Fitting a minibinder to a phycobilisome protein

The target is a phycobilisome protein from cyanobacteria, and its binding site poses a problem of mixed chemistry. A broad patch of leucines and phenylalanines runs across several helices, bordered by acidic and basic side chains. A 91-residue helical binder has to cover the greasy part while putting compatible groups beside those charges.

Target: MFKQLTRLANEADGRFASPSELKFLKDYLETVETRMSAYSKVRDAETTITEKLGATLQSQSPYIFQKGKQDYSAVCQRDRQHVLRISATSMLFDDLDSLREGFLLWYRTIIKAFRDEKASQATYKVLPKIVNEHLTPEEAKLMQPALELDKSILGE

Starting binder: SEEEESDIEKLERLAEIVADIYEEFPDDPWFPPYMAEAFKALLLIVALVKSPRSKGSANKAWRKIRRVIDEDEDEGAREKVLNLIIDFIRQ

Modelled complex:
Amino acid sequence: MFKQLTRLANEADGRFASPSELKFLKDYLETVETRMSAYSKVRDAETTITEKLGATLQSQSPYIFQKGKQDYSAVCQRDRQHVLRISATSMLFDDLDSLREGFLLWYRTIIKAFRDEKASQATYKVLPKIVNEHLTPEEAKLMQPALELDKSILGE
Amino acid sequence: SEEEESDIEKLERLAEIVADIYEEFPDDPWFPPYMAEAFKALLLIVALVKSPRSKGSANKAWRKIRRVIDEDEDEGAREKVLNLIIDFIRQ
């Protein structure tokens, strides 16, 4: 919602914003306590989530983190922790545009350069289920748009 | 109003979390520009909740925060930024 805030602040400069112009902000404030709770739960469970994700993927494809003789499991776990943190932050601010344009589109080029598309697809298909185990249904509903965007962009 | 006071309390709690996020992401080159947008967004939300005419004071608060971010090499930047946000919320 960063762009919408900026537009309203510019358009309402020198006048009062109308109730209809402020409705999106009122709607956001009604969810913000739930967003803060979801954010804190995802951060507190970050290592548990990313470890379970790695274990699930390896049980399905035992060599998924290997390239030749090298094992990339620790590097892949760190990258997933970063994606999860940024996605939770995007949920907290209800701002998918910055998640897409500021991070995911760029990170997709890295995945393609390293030829990690299959591992990425498997990862971001499974991630929402594991995250949702740590959240209430209401919290999971707020987190879903960011997790679906991860799947859509990084799971190609 | 009671609704405004409740929203202000929520925004104070949000400011604590945002300050923690700022401190926790030091190594990622795209994250500092994102946090600048997040701080500006938080100040605009506060301004719009308190008074629809507060854009100018939000911009002034942002410039103070940006100076702390740009000039502070040491620990304590989180506390300085948080205090500037809380002061803006409470004025």

Nothing here is measured in the lab; structures and binding effects alike are computational predictions. Each design applies several edits to the template, meaning the best binder so far, and the edits carry forward only if the design beats it.

1. Is the combination of Y34F, A38L, I45F and P52A an upgrade? No, it is predicted to be more of a sidegrade. The binder's Phe45 keeps the old contacts with the target's Met1, Leu5 and Leu25 and extends to Tyr28 and Leu29. Binder Leu38 reaches the target's Phe2, but Phe34 lets go of it, and Ala52 hardly meets the target's Phe16. The gains and losses may cancel.

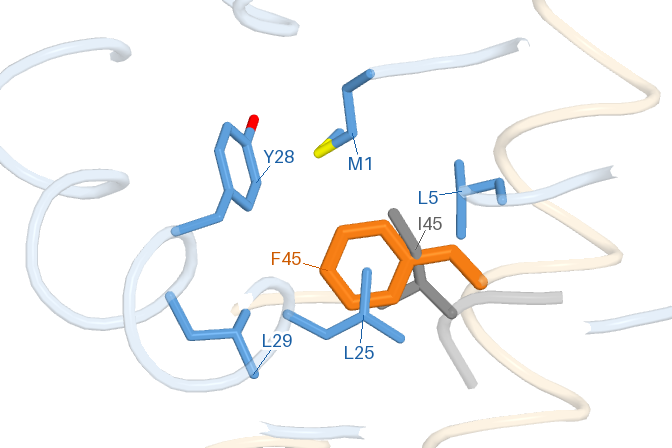
The I45F edit beside target Met1, Leu5, Leu25, Tyr28 and Leu29, with the old side chain gray, the new one orange and target residues blue. Only one of the repeated predictions is pictured each time, with dashes for its possible hydrogen bonds; some don't hold up in repeat predictions, and the text doesn't count them.

2. If Y34S, A38V and L44W were adopted, would they be worth keeping? Not especially; predicted binding barely changes. The binder's Tyr34 lies against the target's Phe2, Thr89 and Ser98, whereas the small serine makes no lasting contact. Binder Val38 picks up Phe2, perhaps compensating. For all its bulk, binder Trp44 keeps only the target's Ala9 and loses Leu5.

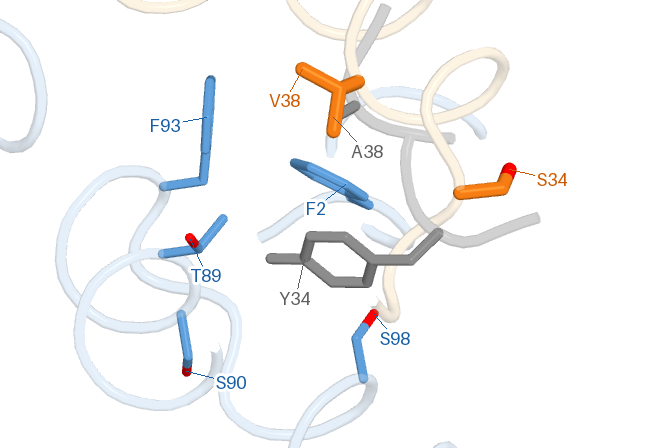
Y34S and A38V near target Phe2, Thr89, Phe93 and Ser98.

3. Do W30Y, F31M, Y34K and L48G reduce binding? Yes, the predicted drop is large. The binder shifts position, and its Glu37 ends up near the target's like-charged Asp95. Binder Gly48 has no side chain to fill the space among the target's Leu8, Leu22 and Leu25, while Tyr30 keeps the target's Ile86 but misses Phe103 and Trp106. Weakening several hydrophobic contacts together may be what unseats it.

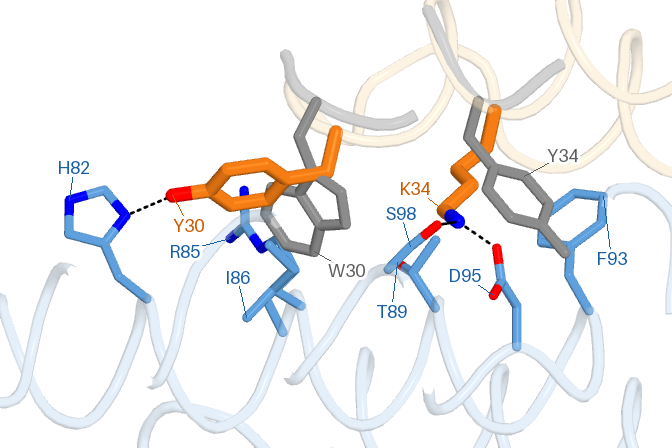
Y34K and W30Y near target Ile86, Thr89 and Phe93, with the old binder laid onto the new pose.

4. Would swapping the template for the L14I, F25G and L44I design improve our hit? No, it is a lateral change in the predictions. Binder Ile14 stays on the target's Met36 and trades Leu92 for Val32, while Ile44 preserves leucine's contacts. Binder Gly25 largely releases the target's Arg85, but neighboring Pro26 meets the target's His82, which may offset that.

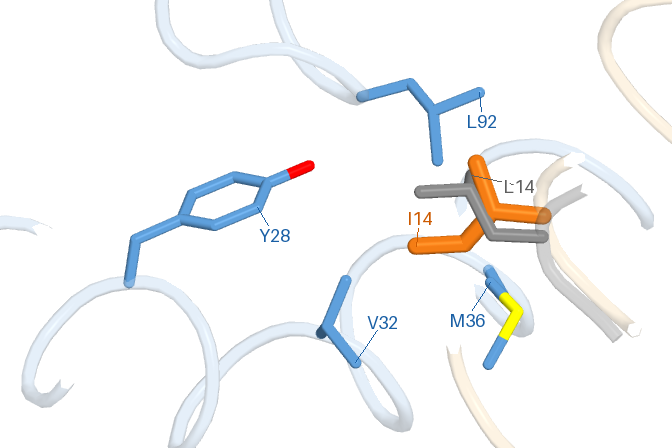
L14I among target Tyr28, Val32, Met36 and Leu92.

5. How would you describe the impact of L11F, E24A, Y34S and A38D? Strongly negative, the predictions say. The binder moves, and its Ala24 cannot keep the salt bridge to the target's Arg43. Binder Asp38 hydrogen-bonds to the target's backbone but brings a charge against Phe93 and close to Asp95. Since Y34S is tolerated in design 2, that awkward carboxylate and the lost bridge are likelier culprits.

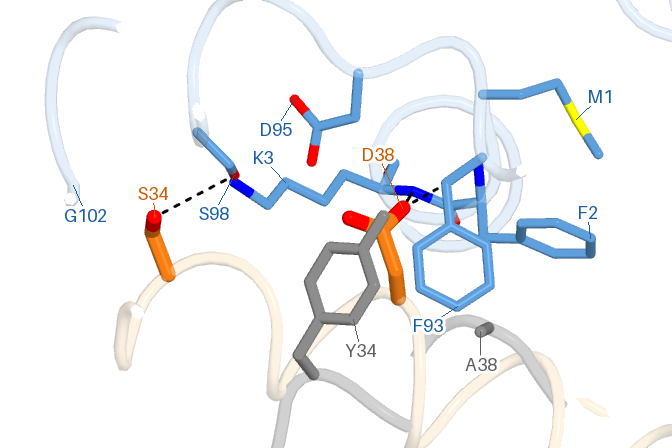
Y34S and A38D near target Phe2, Lys3, Phe93 and Asp95, with the old binder laid onto the new pose.

6. How should the L14F, L48A, P52K and K55P design be ranked? About level with the template in predicted binding. Binder Phe14 adds the target's Val32 and Phe93 to its contacts, and Pro55 settles against the target's Leu8, Ala9, Ala12 and Ala17. This new nonpolar contact may pay for binder Ala48, which is too short to do more than graze the target's leucines.

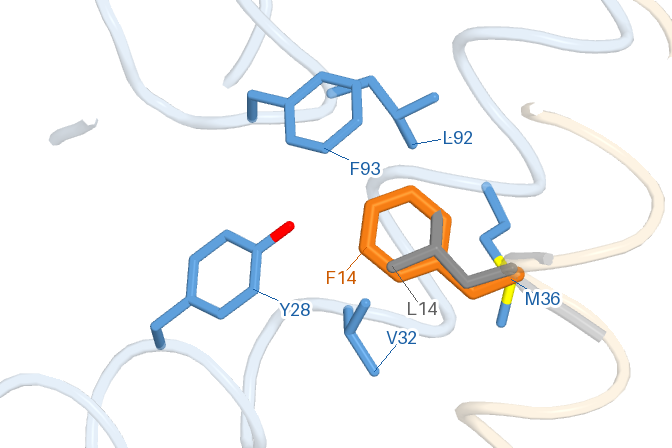
L14F among target Val32, Met36, Leu92 and Phe93.

7. Is the set R13K, W30Y, A41N and R53K an upgrade? Yes, a predicted upgrade, and it becomes the template. Binder Lys13 retains the salt bridge to the target's Glu33. Binder Tyr30 lies along the target's Ile86, Gly102 and Phe103, giving up Trp106, and Asn41 reaches the target's Leu5 as well as Phe2. Binder Lys53 has no stable partner, while the unedited Asp7 pairs with the target's Lys26. No single edit can take the credit.

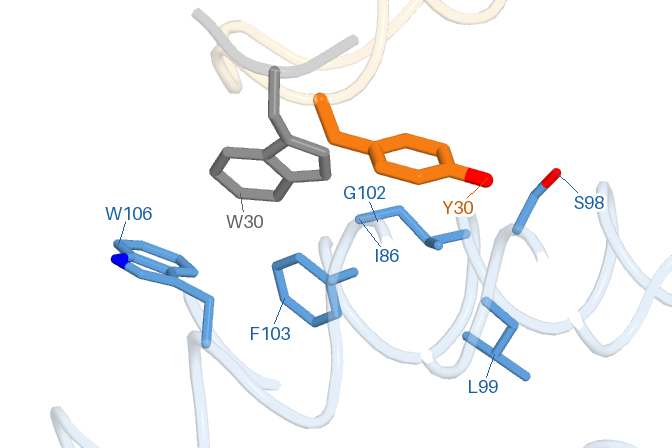
W30Y beside target Ile86, Gly102, Phe103 and Trp106.

8. If I21L, E24I, N41M and K55Y were adopted, would they be worth keeping? No, predicted binding declines. In the new template, binder Glu24 forms a salt bridge and a backbone hydrogen bond with the target's Arg85, and isoleucine makes neither. Binder Leu21 only brushes the target's Tyr39. Binder Met41 stretches to the target's Phe93 and Asp95, apparently without making up the difference.

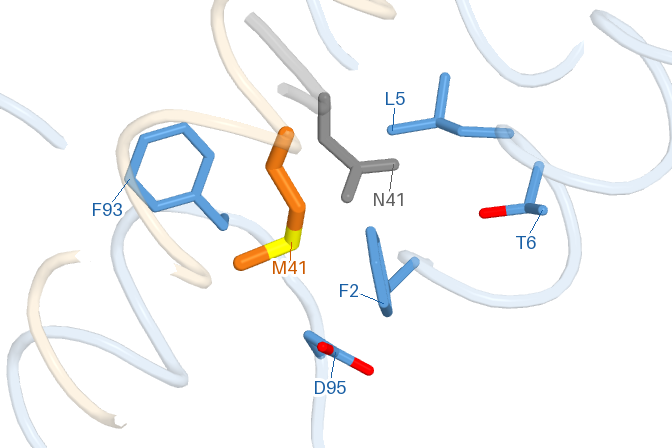
N41M near target Phe2, Leu5, Phe93 and Asp95.

9. Do P26T, F31L, L44I and P52L reduce binding? Yes, sharply, according to the predictions. The binder's Pro26 rests against the target's His82 and Arg85; threonine leaves both, and binder Leu31 also loses Arg85. Proline restricts the backbone, so replacing it may loosen this loop. Elsewhere, binder Leu52 moves from the target's Arg15 and Phe16 to Leu22.

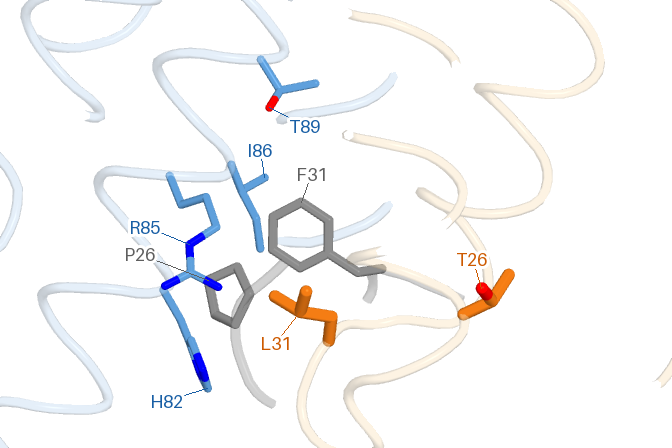
F31L and P26T near target His82, Arg85 and Ile86.

10. Would swapping in E24D, Y30W, E37D and I45V improve our hit? No, it is a predicted setback. The shorter binder Asp24 pairs with the target's Arg43 instead of Arg85, and Val45 no longer reaches the target's Met1. Restoring binder Trp30 recovers the target's Trp106 but sacrifices Ile86 and Gly102. That hints that tyrosine fits better here, though the other edits blur the comparison.

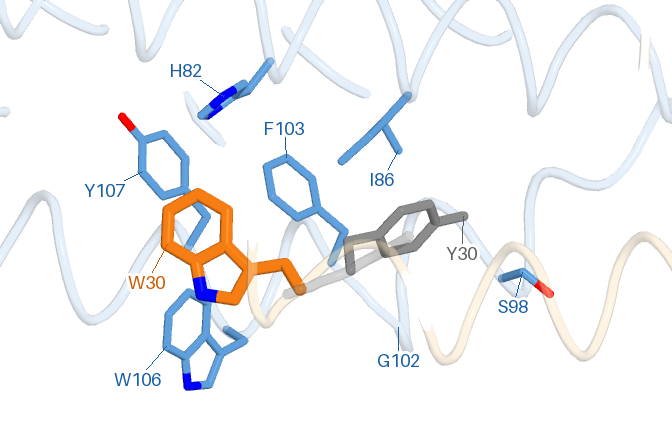
Y30W beside target Ile86, Gly102, Phe103 and Trp106.

11. What is the impact of E24G, F31L and I45V on binding? Negative, most likely, going by the predictions. Binder Gly24 forfeits the salt bridge to the target's Arg85, and Val45 again falls short of the target's Met1. Binder Leu31 holds its contacts and adds the target's Thr89, but Pro26 slips off the target. New hydrogen bonds from the binder's Tyr30 and Tyr34 seem insufficient compensation.

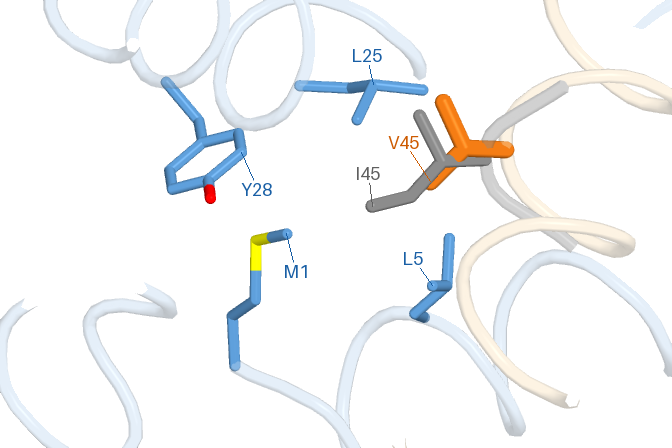
I45V near target Met1, Leu5 and Leu25.

12. How should the D7I, L14I, D27K and D28E design be ranked? Far below the template in predicted binding. Binder Ile7 still touches the target's Leu29 but cannot pair with Lys26, and the longer Glu28 loses aspartate's hydrogen bond to the target's His82. Binder Ile14 leaves the target's Met36 and Leu92 while gaining Phe93. As L14I is tolerated in design 4, the polar losses may matter more.

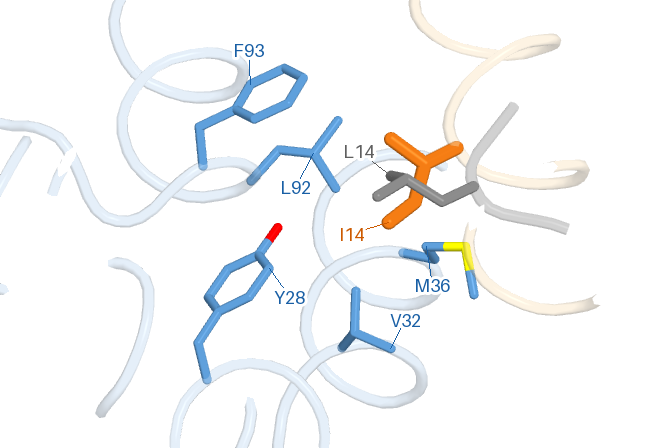
L14I among target Val32, Met36, Leu92 and Phe93.

13. Is the combination of F25E, Y34M, N41I and K55Y an upgrade? No, it is a large predicted downgrade. Binder Glu25 gains a salt bridge to the target's Arg85, yet adjacent Pro26 loses its contacts. Binder Met34 retains only the target's Thr89, abandoning Phe2, Phe93 and Ser98. The missing ring may contribute, although design 2 manages without it in a different setting.

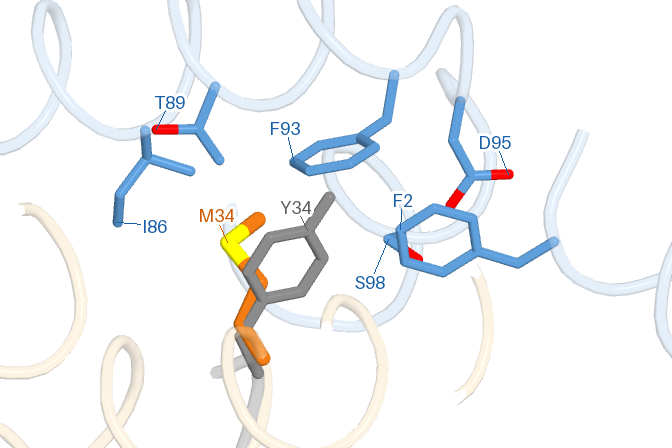
Y34M near target Phe2, Thr89, Phe93 and Ser98.

14. If D7V, I21H and P52L were adopted, would they be worth keeping? No, predicted binding falls steeply. Binder Val7 gives up the salt bridge to the target's Lys26, nearby Leu11 comes off the target's Leu29, and Leu52 finds no lasting partner. Binder His21 hydrogen-bonds to the target's Tyr39, but a polar group must also shed water to bind, so that bond may bring little net benefit.

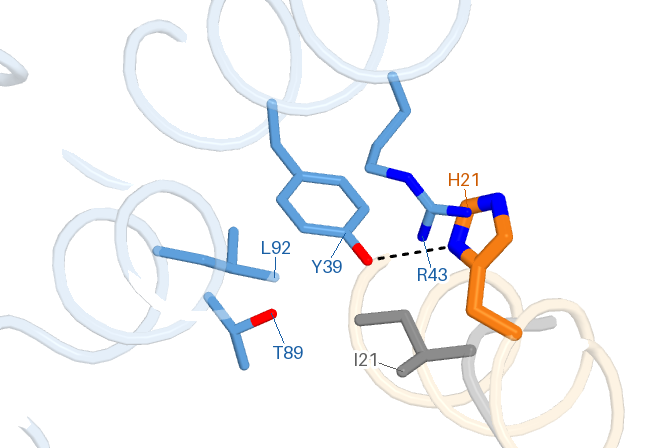
I21H beside target Tyr39 and Arg43.

15. Do S51G, K55F and N59R reduce binding? No, they are predicted to increase it, and this design becomes the template. Binder Asn59 has no steady partner, whereas the long, positive arginine forms a salt bridge with the target's Asp13. Binder Phe55 keeps the target's Ala9 and leaves Asp13, and Gly51 hardly touches the target. Binder Leu48 also regains the target's Leu22. The new charge pair is a plausible explanation, though it is never tested alone.

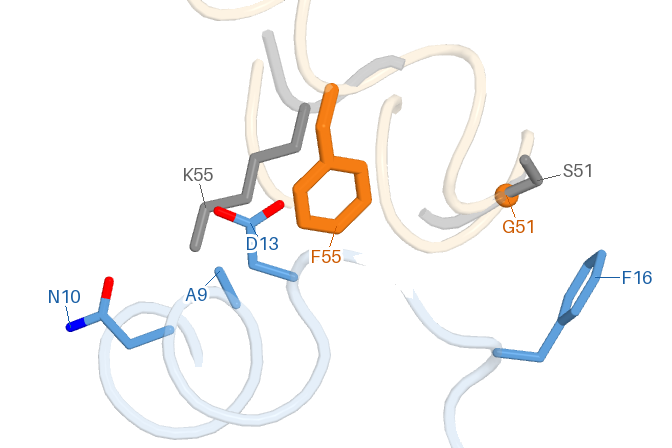
K55F and S51G near target Ala9, Asp13 and Phe16.

16. Would swapping in D28S, Y30K, I45M and P52N improve our hit? No, the predictions show a setback. Binder Ser28 loses the hydrogen bond to the target's His82, Lys30 leaves the target's Ile86, and Asn52 releases the target's Arg15 and Phe16. Binder Met45 spreads to the target's Tyr28 and Phe93, but that wider reach appears not to cover the losses.

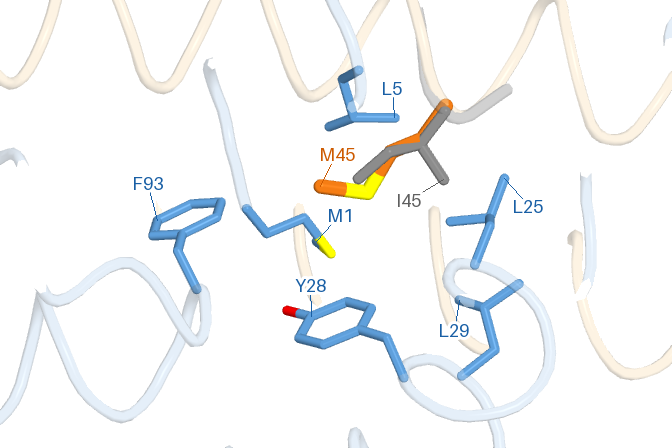
I45M among target Met1, Leu5, Leu25, Tyr28 and Phe93.

17. How would you describe the impact of I21L, L44M and F55M? Probably negative, as modelled. All of the edited binder residues keep their partners, and Met44 adds the target's Thr6, so their own contacts do not explain the decline. The cause may be indirect, since binder Pro26 leaves the target's His82 and Arg85, and Leu14 trades the target's Val32 for Phe93.

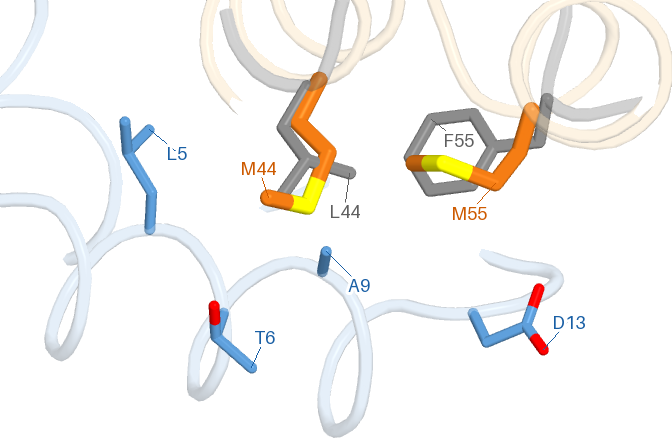
L44M and F55M near target Leu5, Thr6, Ala9 and Asp13.

18. How should the I21N, F31I and I45V design be ranked? Far below the template in the predictions. Binder Asn21 hydrogen-bonds to the target's Tyr39 and Arg43, and Ile31 keeps phenylalanine's partners. However, binder Val45 misses the target's Met1, and Pro26 again loses contact. As in design 14, new hydrogen bonds at position 21 fail to rescue the design, perhaps because this spot suits a nonpolar side chain.

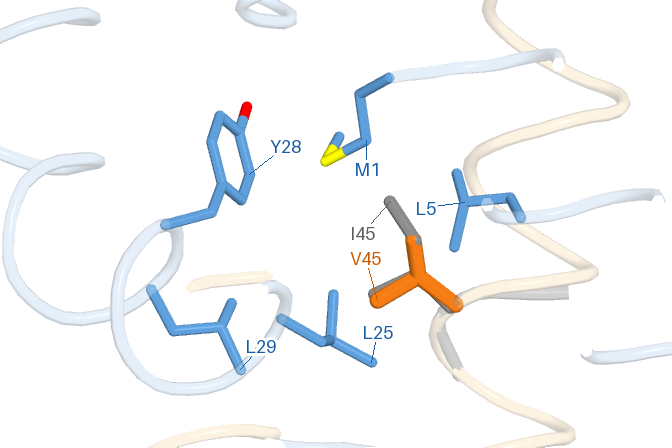
I45V near target Met1, Leu5 and Leu25.

The best binder overall is design 15, which carries R13K, W30Y, A41N, S51G, R53K, K55F and N59R. Its predicted binding is far better than the start's, and its interface is modelled with confidence.

Final binder: SEEEESDIEKLEKLAEIVADIYEEFPDDPYFPPYMAEAFKNLLLIVALVKGPKSFGSARKAWRKIRRVIDEDEDEGAREKVLNLIIDFIRQ

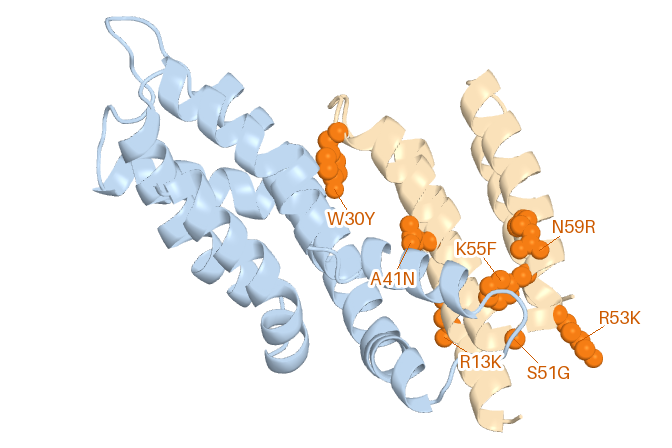
The final complex, with the target pale blue, the binder pale orange and side chains that differ from the start as orange spheres.

So what does this target want? With the caution that edits always come in groups, the predictions favor a hydrophobic center. The binder's Leu14, Ile17, Val18 and Ile21 cover the target's Met36, Tyr39, Leu92 and Phe93. Its aromatic Tyr30, Phe31 and Tyr34 lie around the target's Ile86, Thr89 and Phe103, while its Ile45 and Leu48 meet the target's Leu5, Leu8 and Leu25. Binder positions 14, 34 and 44 show some tolerance, whereas every design that replaces Ile21 or Phe31, or puts valine at 45, is predicted to bind less well.

Around that center, the predictions favor matched polar partners: binder Asp7 with target Lys26, binder Lys13 with target Glu33, binder Asp28 with target His82, and binder Arg59 with target Asp13. They also favor keeping glutamate at binder position 24, near the target's arginines, and Pro26 against the target's His82 and Arg85. They argue against nonpolar replacements for Asp7, a carboxylate at binder position 38 beside the target's Asp95, and stripping several hydrophobic contacts at once.